# Designing a minibinder for a bacterial YdhG-like domain-containing protein

Target sequence: MTNTVKIESIAAYLEQLSPTSQAVIQQLSETIQQLVPDAQACISYQIPAFKVGKTFIYFAAFKHHIGIYPPVTNNKELIEKLGPYRNKKGNLTFPLNKPMPLALIQEVVLALHKQYITTSS

Starting binder: SAERAEAIAEKIIDLLVMLVQAIIRYRQQGEPASPGFRAIREARRKARELRKEARGPPIQRLMLNDLDGALDRFEREDRQ

Predicted starting complex, target first:
């Protein structure tokens, strides 16, 4: 029997994390659900995601940071604010040793929802 | 090392993002299948290279398996 088991829920994903990372991923999940009540939590490609028919946001915990994907592309002012967290490909990295900038992350959630869900309908 | 394993995972996520964005453009914007087919071939090529780097890290291999499955599904839908 292998040690590698496919992750099928956010609860199972959380079991693999440090307590600090668990708290942050749970906080992000709750934030997304509050902002987008119609969104459905899921696992996609072994990482947490939310969808409204289609997936619009993915996020993952690493040892020292949280990643949020895919890139925001539809709001130039927000992209400038994201500069300290945005890598060269536009993916977001938030260090775990600093407070999560929740107000900024809320703007990201809404921007991605607009970018992939509301614009396409 | 843990740092190497995380770097591999981030590269796999980059491919995931690229594929998700290509699928959305294909489904939502009615783009022809041939640009989607080229994106699939490129994603498979990059995934093969990352699989060589990911021989040790087991979660990264599962992520690549999920990516391969998505690529297979997308190719079947394009052929129909």
């Amino acid at each position: 029997m292998t040690n590698t088991v496919k992750i099928e829920s956010i609860a199972a994903y959380l079991e693999q994390l440090s307590p600090t990372s668990q708290a942050v991923i749970q906080q992000l999940s709750e934030t997304i659900q509050q902002l987008v009540p119609d969104a459905q939590a899921c696992i996609s490609y072994q990482i947490p995601a939310f969808k409204v028919g289609k997936t619009f946001i993915y996020f993952a915990a690493f040892k020292h940071h949280i990643g949020i994907y895919p890139p925001v592309t539809n709001n130039k002012e927000l992209i400038e604010k994201l500069g300290p967290y945005r890598n060269k490909k536009g993916n977001l990295t938030f260090p775990l040793n600093k407070p999560m900038p929740l107000a900024l992350i809320q703007e990201v959630v809404l921007a991605l929802h607009k970018q992939y869900i509301t614009t396409s309908s | 090392s843990a740092e190497r394993a995380e770097a591999i995972a981030e590269k796999i996520i980059d491919l995931l993002v690229m594929l998700v964005q290509a699928i959305i453009r294909y489904r939502q914007q009615g783009e022809p299948a041939s640009p989607g087919f080229r994106a699939i071939r490129e994603a498979r090529r990059k995934a093969r290279e990352l699989r060589k780097e990911a021989r040790g890290p087991p979660i990264q291999r599962l992520m690549l398996n999920d990516l391969d499955g998505a690529l297979d599904r997308f190719e079947r839908e394009d052929r129909q």

All structures and binding outcomes here are computed predictions, not laboratory measurements.

## Asp14 to Glu and Leu62 to Gln

Problem: What follows from lengthening an acid on binder helix 1 and making a helix 3 leucine polar?

Solution: Predicted binding hardly shifts, so the start remains the current lead. Glu14 trades a salt bridge to target Lys89 and a hydrogen bond to Asn91 for a bond to Asn87, perhaps compensating. Gln62 keeps target Gln46 but loses Thr4.

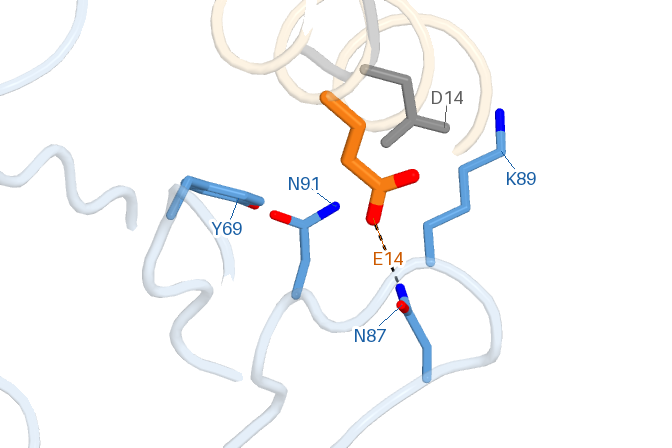
Asp14 to Glu, old side chain gray and new orange, with target Tyr69, Asn87, Lys89 and Asn91 in blue. Throughout, dashed lines are the polar contacts of just the one model drawn; the discussion ignores those that don't recur across predictions.

## Glu6 to Met and Leu16 to Gln

Problem: How does helix 1 respond to losing a charge and gaining an amide?

Solution: The mutant is predicted to bind far more weakly. Glu6 lay against target Phe62 and hydrogen-bonded to the Lys63 backbone, while Leu16 met target Tyr45 and Tyr58. Either replacement could be responsible, and the new placement is too uncertain to interpret.

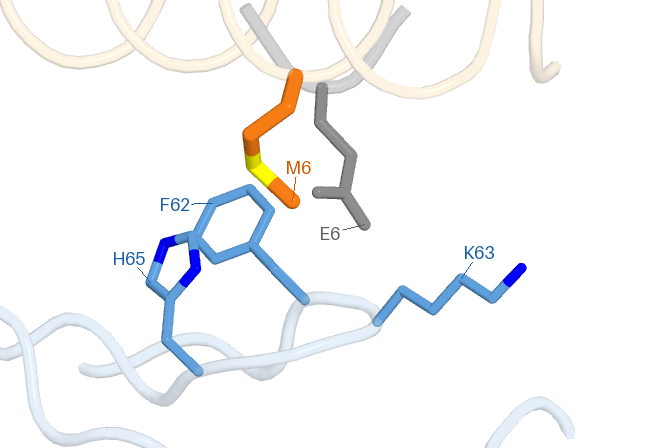
Glu6 to Met, overlaid on the earlier pose beside target Phe62, Lys63 and His65.

## Glu10 to Tyr and Asp66 to Tyr

Problem: What if acids on helices 1 and 3 become aromatic?

Solution: The design falls far behind in the prediction, with no reliable binding arrangement. Glu10 and Asp66 hydrogen-bonded to target His65 and Gln46, respectively. Bulky rings may fit poorly at either site.

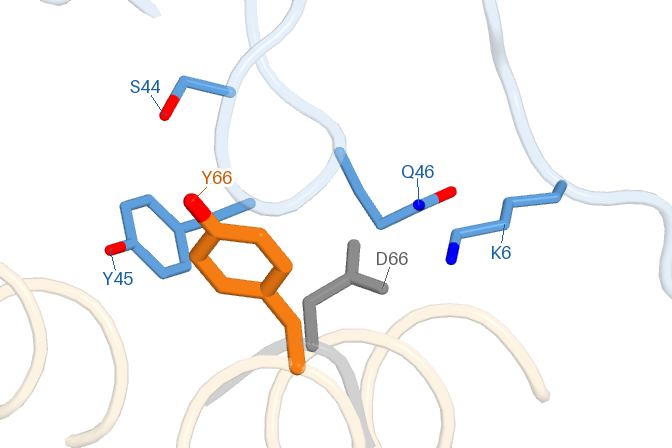
Asp66 to Tyr, overlaid on the earlier pose near target Tyr45 and Gln46.

## Glu6 to His

Problem: How does histidine fare early in helix 1?

Solution: It is predicted to diminish binding sharply, leaving the binder's placement uncertain. This single change suggests that an acid matters here, plausibly by accepting the backbone hydrogen bond from target Lys63 and complementing its positive charge.

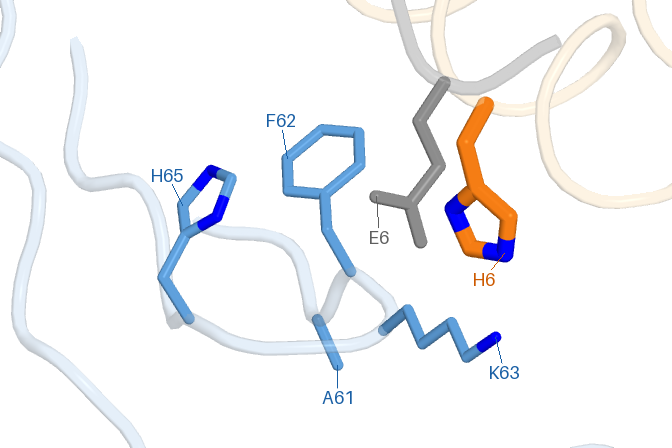
Glu6 to His beside target Phe62, Lys63 and His65.

## Glu6 to Asp and Leu16 to Ile

Problem: What do a shorter acid and a differently branched hydrocarbon do on helix 1?

Solution: This mutant is predicted to bind far more tightly and becomes the current lead. Asp6 retains target Phe62 and the Lys63 backbone bond; Ile16 keeps target Tyr45 but loses Tyr58. Similar chemistry in more compact shapes may fit better, though neither change can be credited alone.

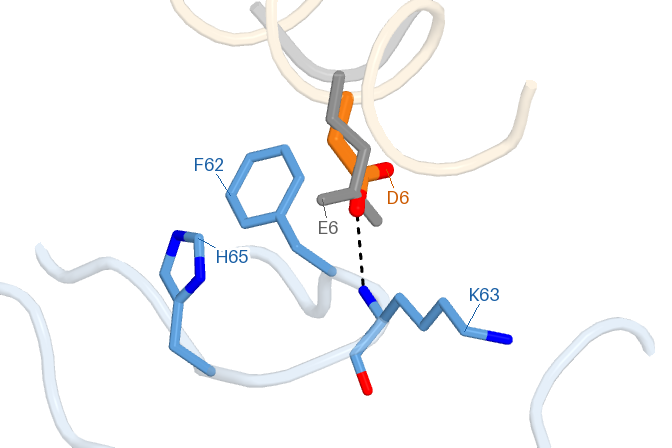
Glu6 to Asp beside target Phe62, Lys63 and His65.

## Met63 to Asn

Problem: What happens with a short amide at this helix 3 position?

Solution: The modelled interface deteriorates severely, and no dependable pose emerges. Met63 rested against target Gln46; asparagine probably lacks the reach and nonpolar surface to replace it.

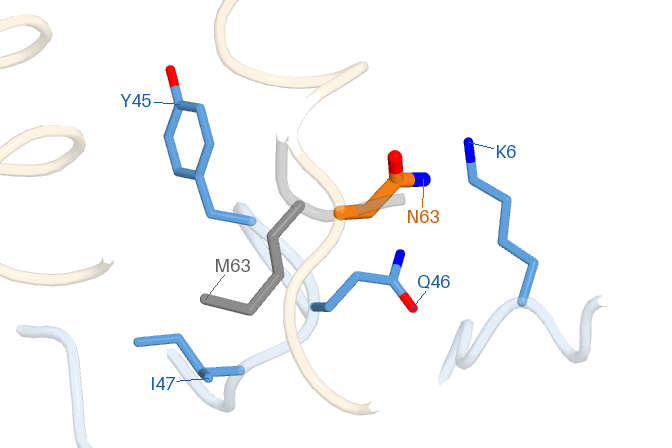
Met63 to Asn near target Tyr45, Gln46 and Ile47.

## Val20 to Trp and Ala70 to Ile

Problem: How does extra hydrophobic bulk on helices 1 and 3 affect the design?

Solution: It underperforms badly in silico. Val20 touched target Tyr58, whereas Trp20 contacts and hydrogen-bonds to target Tyr45, which binder position 70 meets both before and after. Two enlarged side chains may crowd that tyrosine.

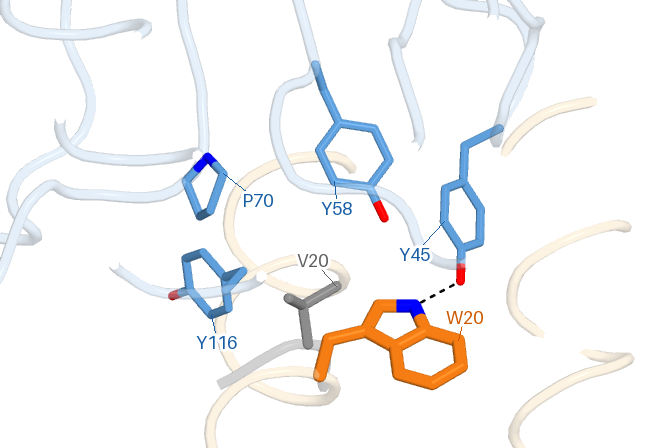
Val20 to Trp among target Tyr45, Tyr58, Pro70 and Tyr116.

## Pro57 to Phe

Problem: Does replacing a proline in a binder loop matter?

Solution: The change is predicted to boost binding and joins the current lead. Neither residue consistently touches the target, but binder Leu67 gains contact with target Tyr45 as binder Ile59 loosens from target Gln46. Releasing proline's backbone constraint may let helix 3 settle differently.

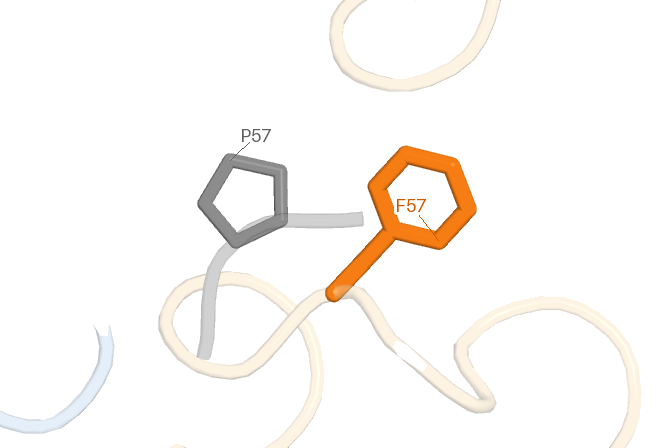
Pro57 to Phe, with no target residue close enough to show.

## Leu62 to Tyr

Problem: What does an aromatic ring contribute here on helix 3?

Solution: The prediction is essentially level, and the current lead stands. Tyr62 keeps leucine's contacts with target Lys6 and Gln46, adds Thr4 and Val5, and hydrogen-bonds to the Thr4 backbone. Extra contacts need not mean tighter predicted binding.

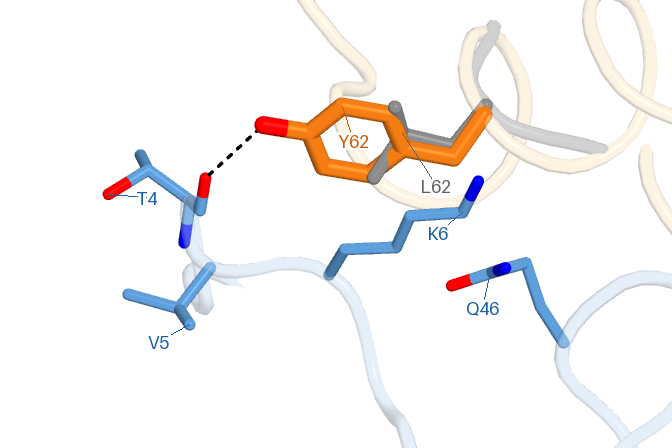
Leu62 to Tyr beside target Thr4, Val5, Lys6 and Gln46.

## Glu10 to Trp

Problem: How does tryptophan compare with this helix 1 acid?

Solution: It comes out far behind in the prediction. Trp10 preserves contact with target Phe62 and a hydrogen bond to His65, and adds Thr93. However, binder Val20 and Pro58 lose target Tyr116 and Thr4, respectively, suggesting that the large ring displaces the binder.

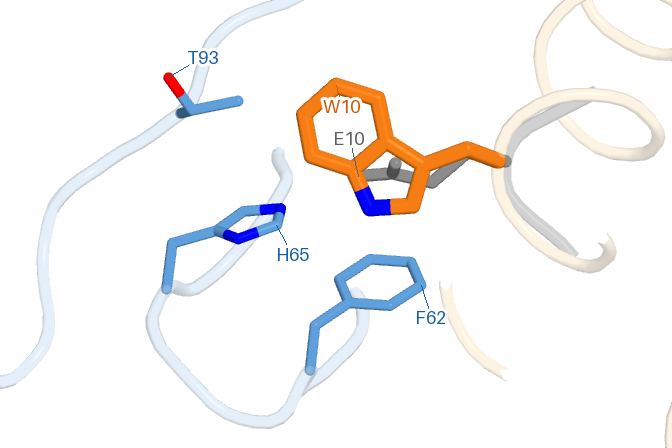
Glu10 to Trp beside target Phe62, His65 and Thr93.

## Ile59 to Val and Asp66 to Glu

Problem: What comes of two conservative changes on helix 3?

Solution: Computed binding stays about the same, so neither is kept. Position 59 only grazes target Gln46 either way. Glu66 stays against target Tyr45 and hydrogen-bonds to its backbone instead of to Gln46, possibly an even trade.

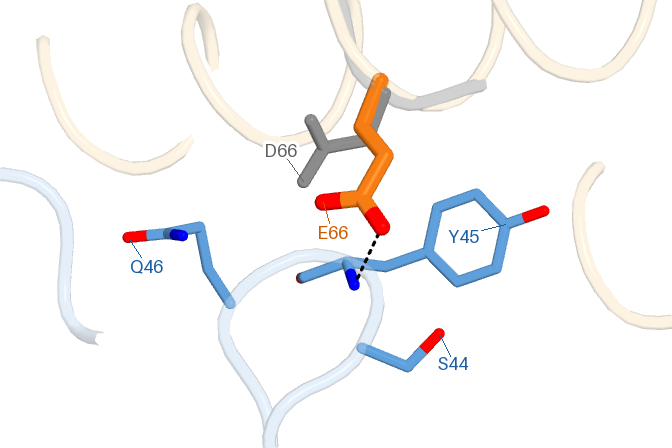
Asp66 to Glu near target Ser44, Tyr45 and Gln46.

## Gln21 to Glu

Problem: What if this helix 1 amide becomes an acid?

Solution: The mutant roughly ties in silico and is set aside. Both side chains only brush target Pro71 and Tyr116, which may explain the indifference to charge.

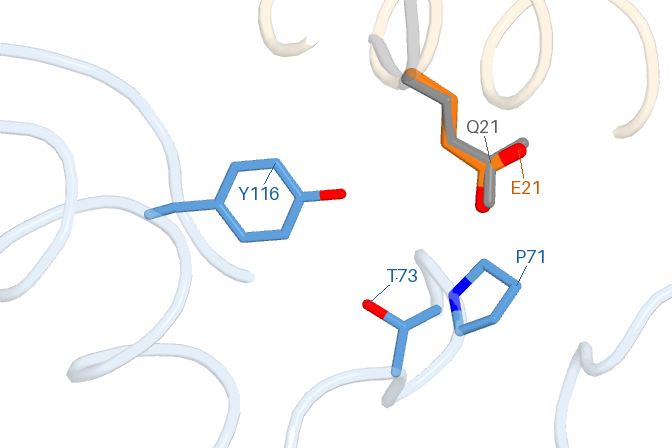
Gln21 to Glu near target Pro71, Thr73 and Tyr116.

## Ile16 to Gln and Gln21 to Glu

Problem: How does that same acid fare alongside a polar residue at binder position 16?

Solution: Predicted binding is much weaker. Gln16 keeps target Tyr45 and hydrogen-bonds to Tyr58, and Glu21 bonds to target Tyr116, but binder Val20 loses both of the latter rings. Since Glu21 alone is neutral, Gln16 is the likely cause, perhaps by disrupting nonpolar packing.

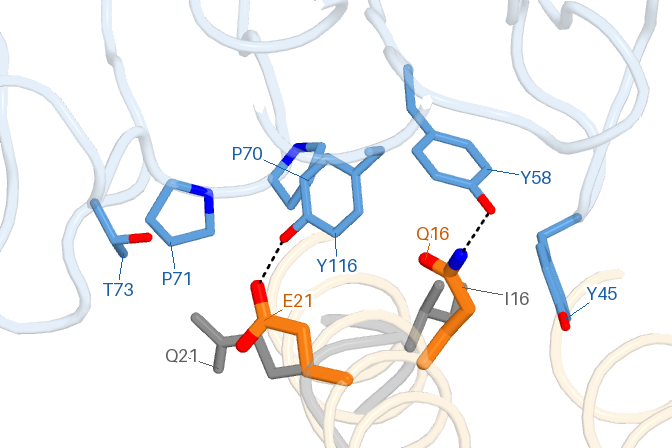
Ile16 to Gln and Gln21 to Glu with target Tyr45, Tyr58, Pro71 and Tyr116.

## Leu62 to Ala

Problem: What results from trimming this helix 3 side chain to a methyl group?

Solution: Little moves in the prediction, and the current lead keeps leucine. Ala62 still meets target Gln46 but no longer Lys6, a contact that appears dispensable.

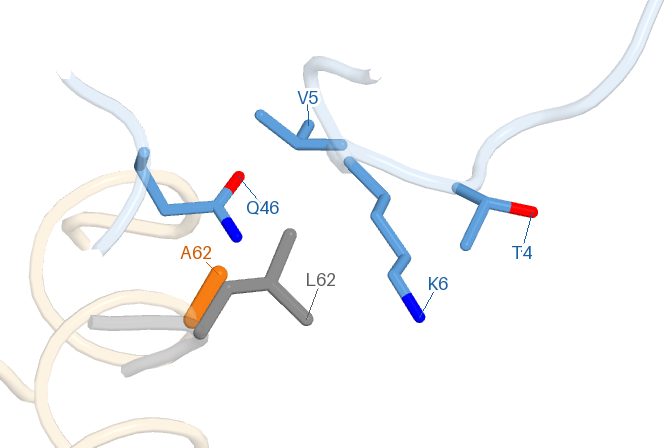
Leu62 to Ala near target Thr4, Lys6 and Gln46.

## Ala2 to Gln and Asp6 to Trp

Problem: How do larger residues behave at the beginning of helix 1?

Solution: The pair underperforms in silico. Gln2 loses alanine's faint contact with target Lys63. Trp6 lies against target Phe62 and Lys63 without aspartate's backbone hydrogen bond, again consistent with a preference for an acid.

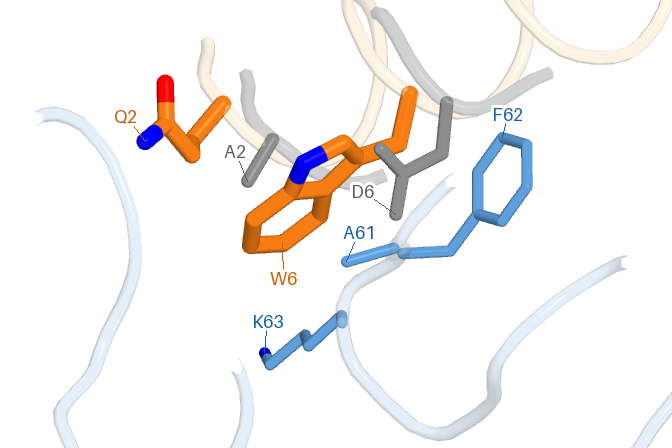
Asp6 to Trp and Ala2 to Gln with target Ala61, Phe62 and Lys63.

## Ala2 to Arg and Leu62 to Ile

Problem: What do a positive charge on helix 1 and altered branching on helix 3 produce?

Solution: Modelled binding is comparable, leaving the current lead in place. Arg2 reaches target Lys63 more fully than alanine, and Ile62 retains target Lys6 and Gln46. Binder Asp66 loses its hydrogen bond to target Gln46 without evident net cost.

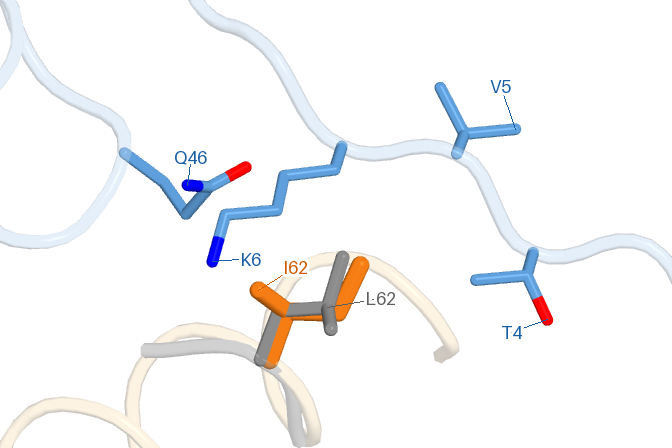
Leu62 to Ile beside target Lys6 and Gln46.

## Ile24 to Ala and Asp78 to Leu

Problem: What happens when a helix 1 residue shrinks and a helix 3 acid turns nonpolar?

Solution: The modelled interface improves, and both changes are kept. Ala24 still touches target Tyr116, while binder Gln28 gains a hydrogen bond to the backbone of target Gln115. Position 78 has no lasting target contact in either form. Alanine may allow a closer approach, or leucine may stabilize its helix.

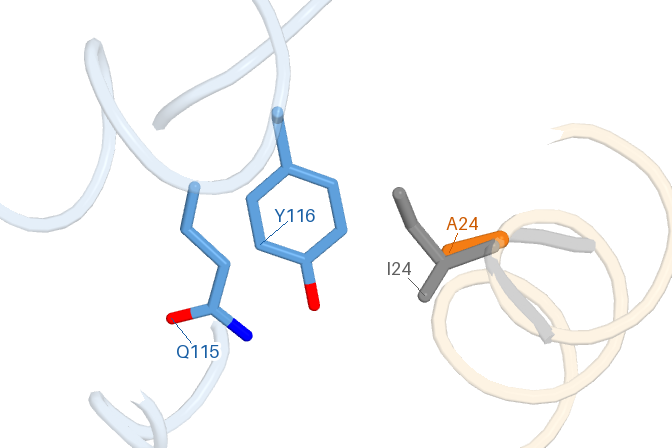
Ile24 to Ala beside target Gln115 and Tyr116.

## What this target wants from a binder

The best design overall comes out far ahead of the start in the prediction. It carries Glu6 to Asp, Leu16 to Ile, Ile24 to Ala, Pro57 to Phe and Asp78 to Leu.

Final binder: SAERADAIAEKIIDLIVMLVQAIARYRQQGEPASPGFRAIREARRKARELRKEARGFPIQRLMLNDLDGALDRFERELRQ

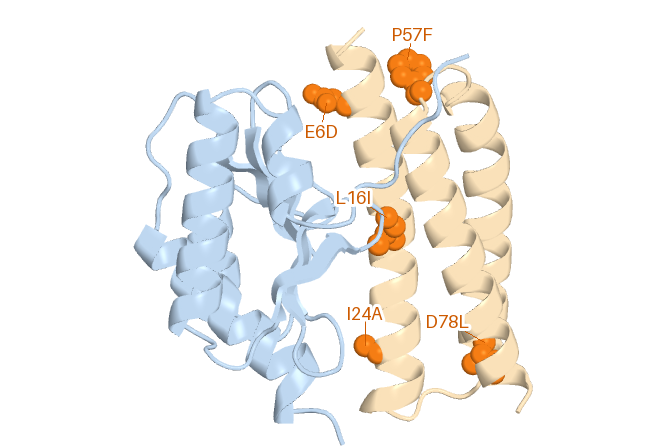
The final complex, target pale blue and binder pale orange, with side chains that differ from the start as orange spheres.

The predictions favor acids early in binder helix 1: Asp6 at the target's Lys63 backbone, Glu10 at its His65, and Asp14 at its Lys89 and Asn91. Further along, they favor modest nonpolar side chains, with Ile13, Ile16, Val17, Val20 and Ala24 covering the target's tyrosines and prolines.

On helix 3, they favor Met63 against target Gln46 and an acid at position 66 beside target Tyr45, with phenylalanine at 57 in the preceding loop. Binder position 62 tolerates varied side chains, and 21 accepts either amide or acid.

The predictions argue against losing the binder's acid at 6, placing aromatics at 10, putting amides at 16 or 63, or enlarging 20 and 70 together.